# Nanobody variants against UPF0145 protein TICRE_06310

The starting design is a 121-residue nanobody (VHH) that has no reliably modelled position on its target, UPF0145 protein TICRE_06310.

Target sequence: MILVNTDYITGKELEMLSLVKGSTIQTKNVGKDISQGLKHLIGGELKAYNEMMNDARALATKRMVEEAISLEADAVVNIRYASAAIMQGAAEVIVYGTAVKFK

Starting design: QWQLVESGGGLVQAGGSLRLSCTASGFTFSKFILGWYRQTAGNEREWVALITSRGFPLYADSVKGRFTISRDNAKNTVYLQMNSLKPEDTAVYYCTASLIDPERGRYTDYWGQGTPVTVSS

Here is the predicted structure of the unmutated complex.
Amino acid sequence: MILVNTDYITGKELEMLSLVKGSTIQTKNVGKDISQGLKHLIGGELKAYNEMMNDARALATKRMVEEAISLEADAVVNIRYASAAIMQGAAEVIVYGTAVKFK
Amino acid sequence: QWQLVESGGGLVQAGGSLRLSCTASGFTFSKFILGWYRQTAGNEREWVALITSRGFPLYADSVKGRFTISRDNAKNTVYLQMNSLKPEDTAVYYCTASLIDPERGRYTDYWGQGTPVTVSS
């Protein structure tokens, strides 16, 4: 399945099917992450949180694509990501786009 | 040519345990999200567990605390340890491997043939 953030795919005419979305909330081991997270939130990038956010994006994208597959889509266009910290050591990632079929 | 081959299914008494394995050939797991789904007769396939390329596991609520997913990238294998099995866990279990490749704008999804698990009361 083709995934793009443009509203077009070169050489294709598109039929809009539906908005599709996926989300996930990712957590790390709270006891270990509390000690590290407080110190590193002051000083810069925390590698463990980067890995958590990479996983969250991949899982959210997979869930969105599963919704698009259920609609028999050929692609998802206008893909956008949003993320927010919910609590210490937890983040939500949402992805959404328009499921389309090729004409 | 790629393949996903599940093994370890069978008949087990309620309260028992099984370990499912799924081995890939024709591609390597290292960048894939791996998972297990199951399907009962006459129903839609449901997800059971997922594990990210970095090794972070996720579980459906119905199996949380009883099932453990793990991966061994060196053996190109994903496992599902199923403990405290119940009759409602009876299903065909499918292994999956999913690659999200944003550089090519592609999603790739591979599925195994399934291994049946029967939990008798």

All structures and binding effects here are computed predictions, not measurements. Numbering runs sequentially along each chain and follows no antibody scheme. Each mutant is built from the baseline, the best design so far, and compared with it.

## 1. T52->K/G105->H

With T52->K/G105->H introduced, the binder's predicted affinity falls. The edits put a long cation in CDR2 and a ring in place of a CDR3 glycine. Neither design docks convincingly, so contacts cannot explain the drop. The starting design remains the baseline.

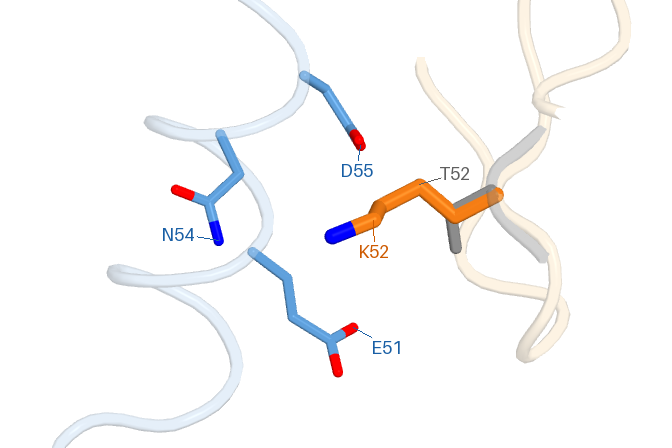
T52->K near target E51, N54 and D55, with the old binder laid onto the new pose (old side chain gray, new orange, target blue). The close-ups each come from a single predicted structure, whose polar contacts are dashed; the text goes by what most predictions agree on, which may be fewer bonds.

## 2. R54->H/F56->Y

Edited by R54->H/F56->Y, the binder is predicted to bind far more strongly. It now takes a defined pose. In CDR2, H54 lies against E51 and D55 on a target helix and hydrogen-bonds to D55, while Y56 only grazes target Q26, T27 and D55. A compact ring that donates a hydrogen bond plausibly suits this acidic patch, though the credit cannot be divided between the edits. Both enter the baseline.

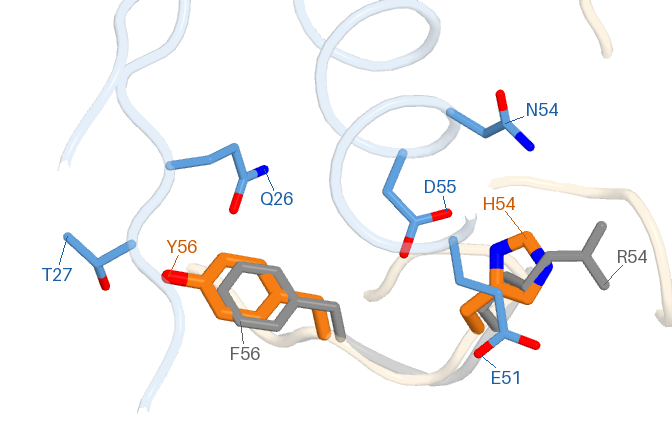
R54->H/F56->Y with target Q26, T27, E51, N54 and D55.

## 3. H54->G

In the H54->G mutant, the modelled interaction is greatly weakened. Glycine removes the ring that meets target E51 and D55, along with its hydrogen bond, and the pose becomes uncertain. This suggests that H54 is an anchor, although a more flexible loop may also contribute. The baseline keeps H54.

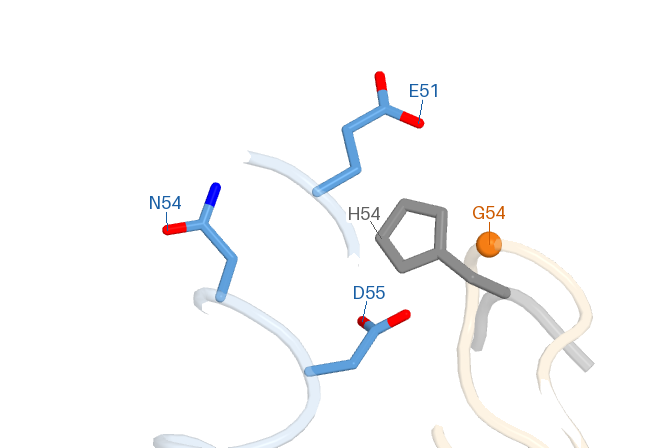
H54->G beside target E51, N54 and D55.

## 4. P102->L

Against the baseline, P102->L wins on predicted binding. P102 in CDR3 has no consistent target contact, whereas leucine brushes Y81 on a target strand. So faint a contact hardly explains the gain, and freeing the backbone from proline's constraint may help. L102 is carried forward.

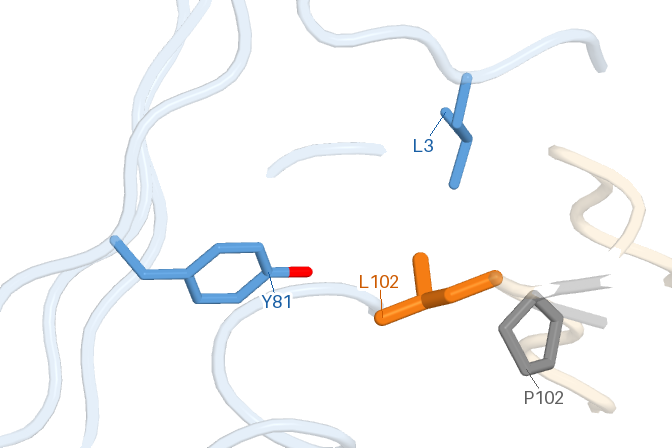
P102->L with target L3 and Y81.

## 5. T52->K/I100->Y

With T52->K/I100->Y in place, computed affinity falls sharply. In the baseline, T52 of CDR2 hydrogen-bonds to target D55 and rests against it and L59, while I100 of CDR3 covers target A58 and T61. The mutant has no dependable pose. Either larger side chain could crowd the helix, and lysine's charge is no guarantee of a fit beside an aspartate. Neither edit is kept.

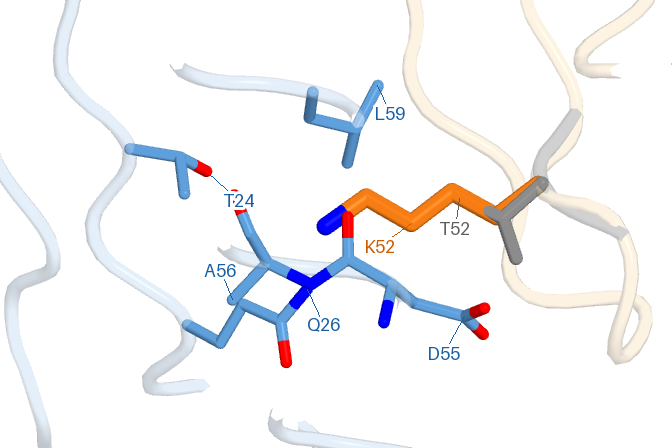
T52->K laid onto the earlier design's pose, with target T24, Q26, D55, A56 and L59.

## 6. H54->K/G105->F

Given H54->K/G105->F, the binder is expected to bind less strongly. K54 still touches target E51 and D55 but lacks histidine's hydrogen bond. F105 keeps glycine's backbone hydrogen bond to the backbone of target L3 and also reaches V4. Elsewhere, binder I33 loses target L59, and binder Y56 loses target Q26. The missing bond to D55 is a plausible cause, but the paired edits leave that open. The baseline stands.

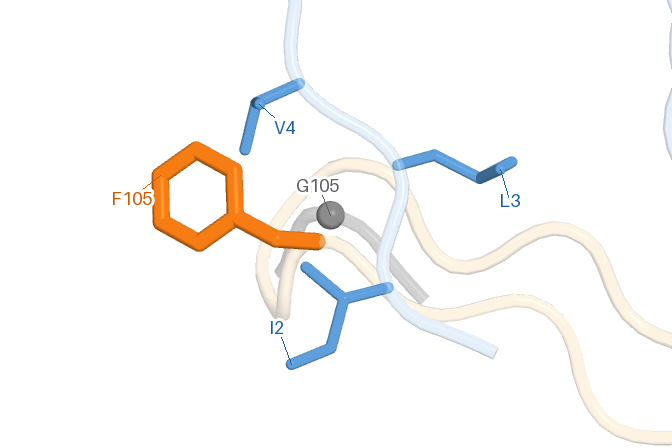
G105->F beside target I2, L3 and V4.

## 7. G55->I/G105->S

In the G55->I/G105->S mutant, the predicted interaction is roughly preserved. Binder position 55, in CDR2, makes no lasting contact as either residue. S105 retains the bond to target L3, which uses only main-chain atoms. A salt bridge from binder D109 to target K62 disappears with no evident net cost. The edits are not carried forward.

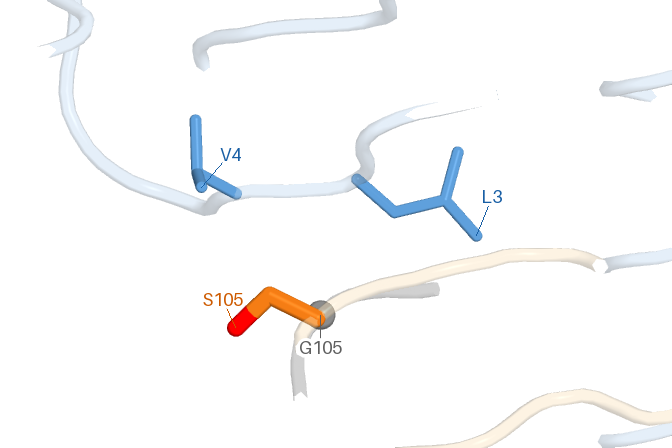
G105->S with target L3 and V4.

## 8. Y56->N/Y107->H

Against the baseline, Y56->N/Y107->H loses heavily on predicted binding. Before the edits, binder Y56 leans on target Q26. Y107 in CDR3 does much more: its backbone pairs with that of target M1, and it lies against target L3, K62 and V65 while hydrogen-bonding to K62. With both tyrosines replaced by smaller residues, no clear pose remains. Losing the ring that spans strand and helix may matter most, though it is not tested alone here. Both tyrosines stay.

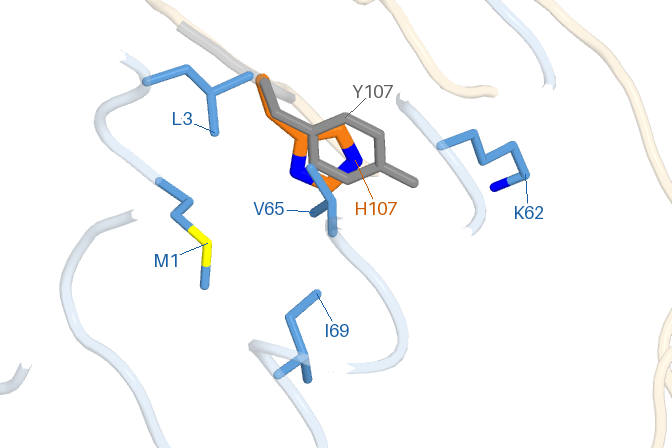
Y107->H among target M1, L3, K62, V65 and I69.

## 9. Y107->W

With Y107->W introduced, modelled affinity drops steeply. Tryptophan keeps the backbone bond to target M1 and the contacts with L3, K62 and V65, and even adds T61, but the hydrogen bond to K62 is gone. The tyrosine hydroxyl therefore appears to be worth more than extra aromatic surface, although the larger ring may also fit awkwardly. The baseline retains Y107.

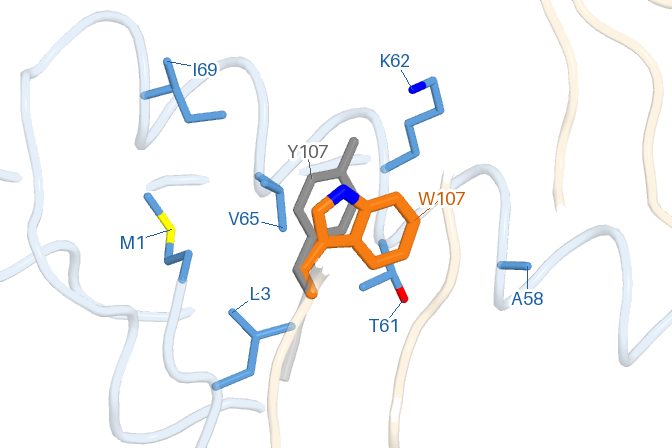
Y107->W with target M1, L3, T61, K62 and V65.

## 10. R106->L

Edited by R106->L, the binder is predicted to bind about as strongly. Arginine and leucine both rest on target I2, suggesting that this CDR3 contact uses the hydrocarbon part of the side chain and needs no charge. Binder Y56 loses its contact with target Q26. R106 stays in the baseline.

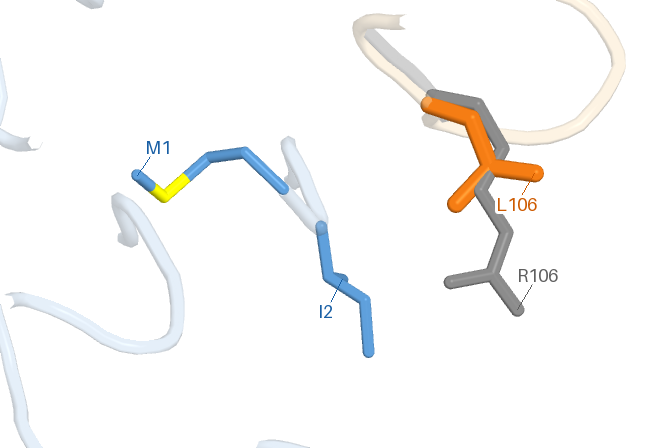
R106->L beside target M1 and I2.

## 11. I33->P/S98->I

In the I33->P/S98->I mutant, the computed interaction is much weaker. Baseline I33, in CDR1, sits against target A58, L59 and K62, and S98, in CDR3, touches and hydrogen-bonds to that same lysine. The mutant cannot be placed reliably. Proline may distort the backbone and isoleucine lacks serine's hydroxyl, so either could be responsible. Both are set aside.

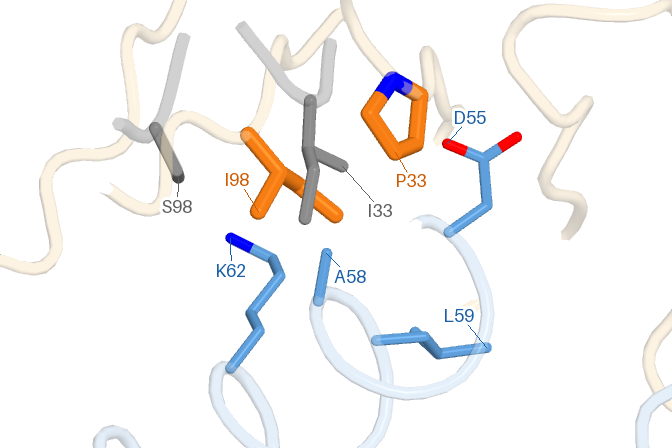
I33->P/S98->I with target D55, A58, L59 and K62.

## 12. T52->Y/H54->K

Compared with the baseline, T52->Y/H54->K loses by a wide margin on predicted binding. The edits replace both CDR2 residues that hydrogen-bond to target D55, and the defined pose is lost. Tyrosine, like lysine before it, may be too large for position 52, though neither is tested alone. The baseline is unchanged.

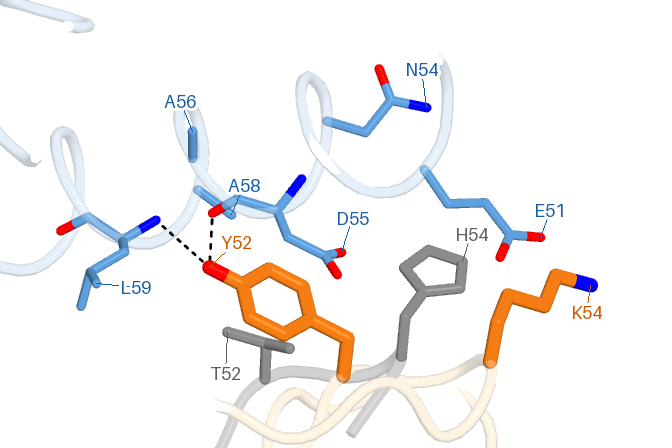
T52->Y/H54->K near target E51, N54, D55 and L59.

## 13. G105->M

With G105->M introduced, predicted affinity holds about steady. Methionine keeps the backbone bond to target L3 and adds contact with V4, while binder Y56 loses target Q26 and binder D109 loses its salt bridge to target K62. Position 105 seems to contribute mainly through its backbone. G105 is retained.

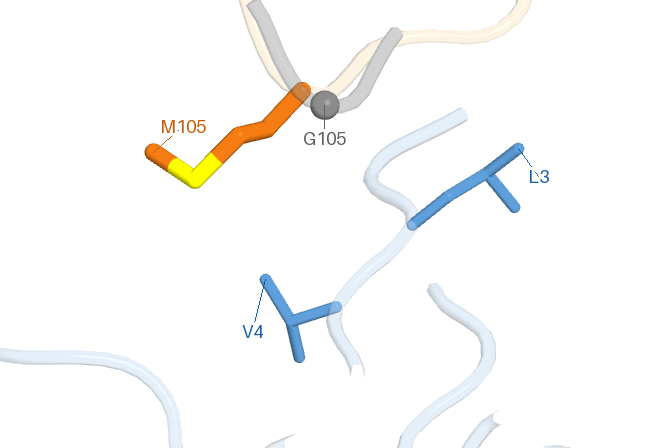
G105->M beside target L3 and V4.

## 14. S53->P/I100->V

Given S53->P/I100->V, the binder is expected to bind more strongly. The edited positions keep their partners: P53 skims target D55 as serine does, and V100 still covers target A58 and T61. Binder H54, however, gains a backbone hydrogen bond to target D55. Binder I33 and T52 lose target L59, and the salt bridge from binder D109 to target K62 goes. Proline may hold CDR2 in a favorable shape, or the smaller valine may ease the fit against the helix. Their effects are not separated, and both join the baseline.

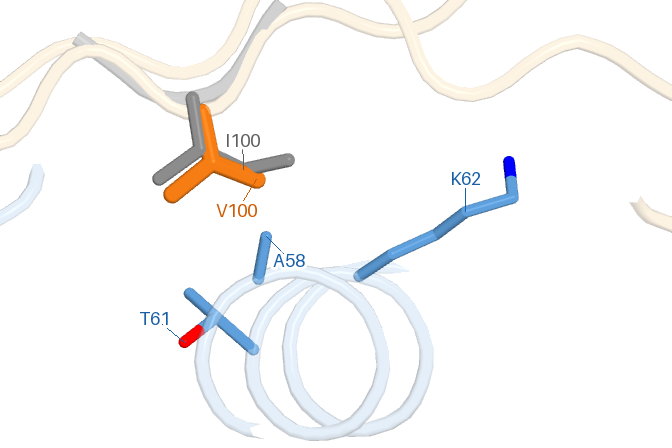
I100->V with target A58, T61 and K62.

## 15. L50->I

Against the baseline, L50->I roughly ties on predicted binding. Leucine at this CDR2 position touches target K62, whereas isoleucine touches target L59, about one helical turn away. This looks like an even exchange of nonpolar contacts. L50 stays.

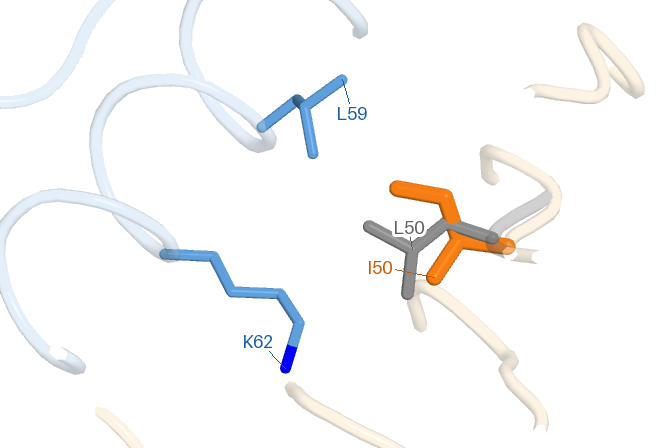
L50->I near target L59 and K62.

## 16. I33->Y

In the I33->Y mutant, the modelled interaction is severely weakened. Isoleucine fits against target A58 and K62, but with tyrosine no trustworthy pose emerges. The space beside the helix probably suits a compact aliphatic group better than a long aromatic one. The baseline keeps I33.

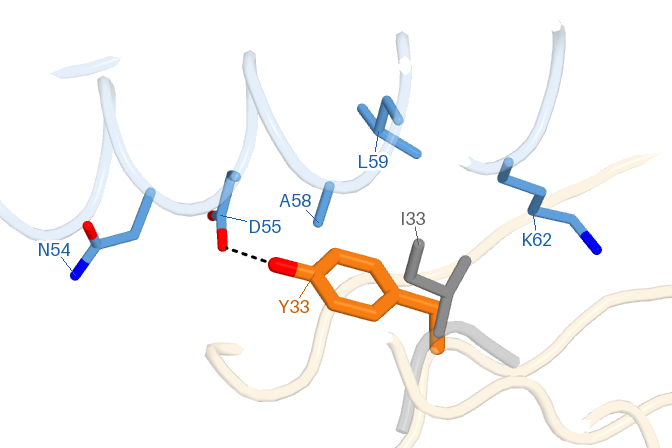
I33->Y with target N54, D55, A58, L59 and K62.

## The resulting design

Mutant 14 is the best overall, carrying S53->P/R54->H/F56->Y/I100->V/P102->L relative to the start. Its predicted binding is far better than the starting design's, and its interface is modelled with moderate confidence.

Final sequence: QWQLVESGGGLVQAGGSLRLSCTASGFTFSKFILGWYRQTAGNEREWVALITPHGYPLYADSVKGRFTISRDNAKNTVYLQMNSLKPEDTAVYYCTASLVDLERGRYTDYWGQGTPVTVSS

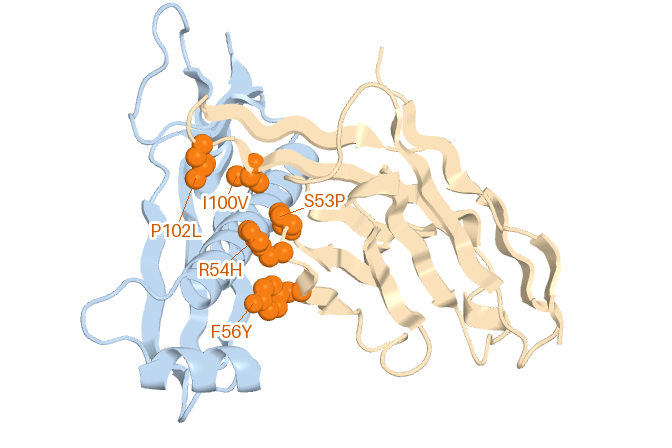
The whole final complex, with the target pale blue, the binder pale orange and side chains that differ from the start as orange spheres.

## What this target wants from a binder

The predictions favor a binder that covers the target's helical face from E51 to E66 and pairs with its N-terminal strand.

Around target D55, they favor compact hydrogen-bonding side chains, supplied by binder T52 and H54, with Y56 resting on target M52 and D55. Around target K62, they favor hydroxyl groups, most clearly that of binder Y107 and possibly that of S98. Modest aliphatic side chains at binder positions 33, 50 and 100 line the helix. Binder L58 contacts target L59, and framework Y37 hydrogen-bonds to target E66, though neither is varied here.

Along the strand, binder positions 105 and 107 bond through their backbones to target L3 and M1, and positions 105 and 106 tolerate some side-chain changes. The predictions also prefer leucine to proline at binder position 102, and favor P53 with V100 as a pair.

They argue against glycine at binder position 54, tyrosine at 33 and tryptophan at 107. On the weaker evidence of paired edits, they also disfavor large residues at 52, lysine at 54, and the combinations I33->P/S98->I and Y56->N/Y107->H.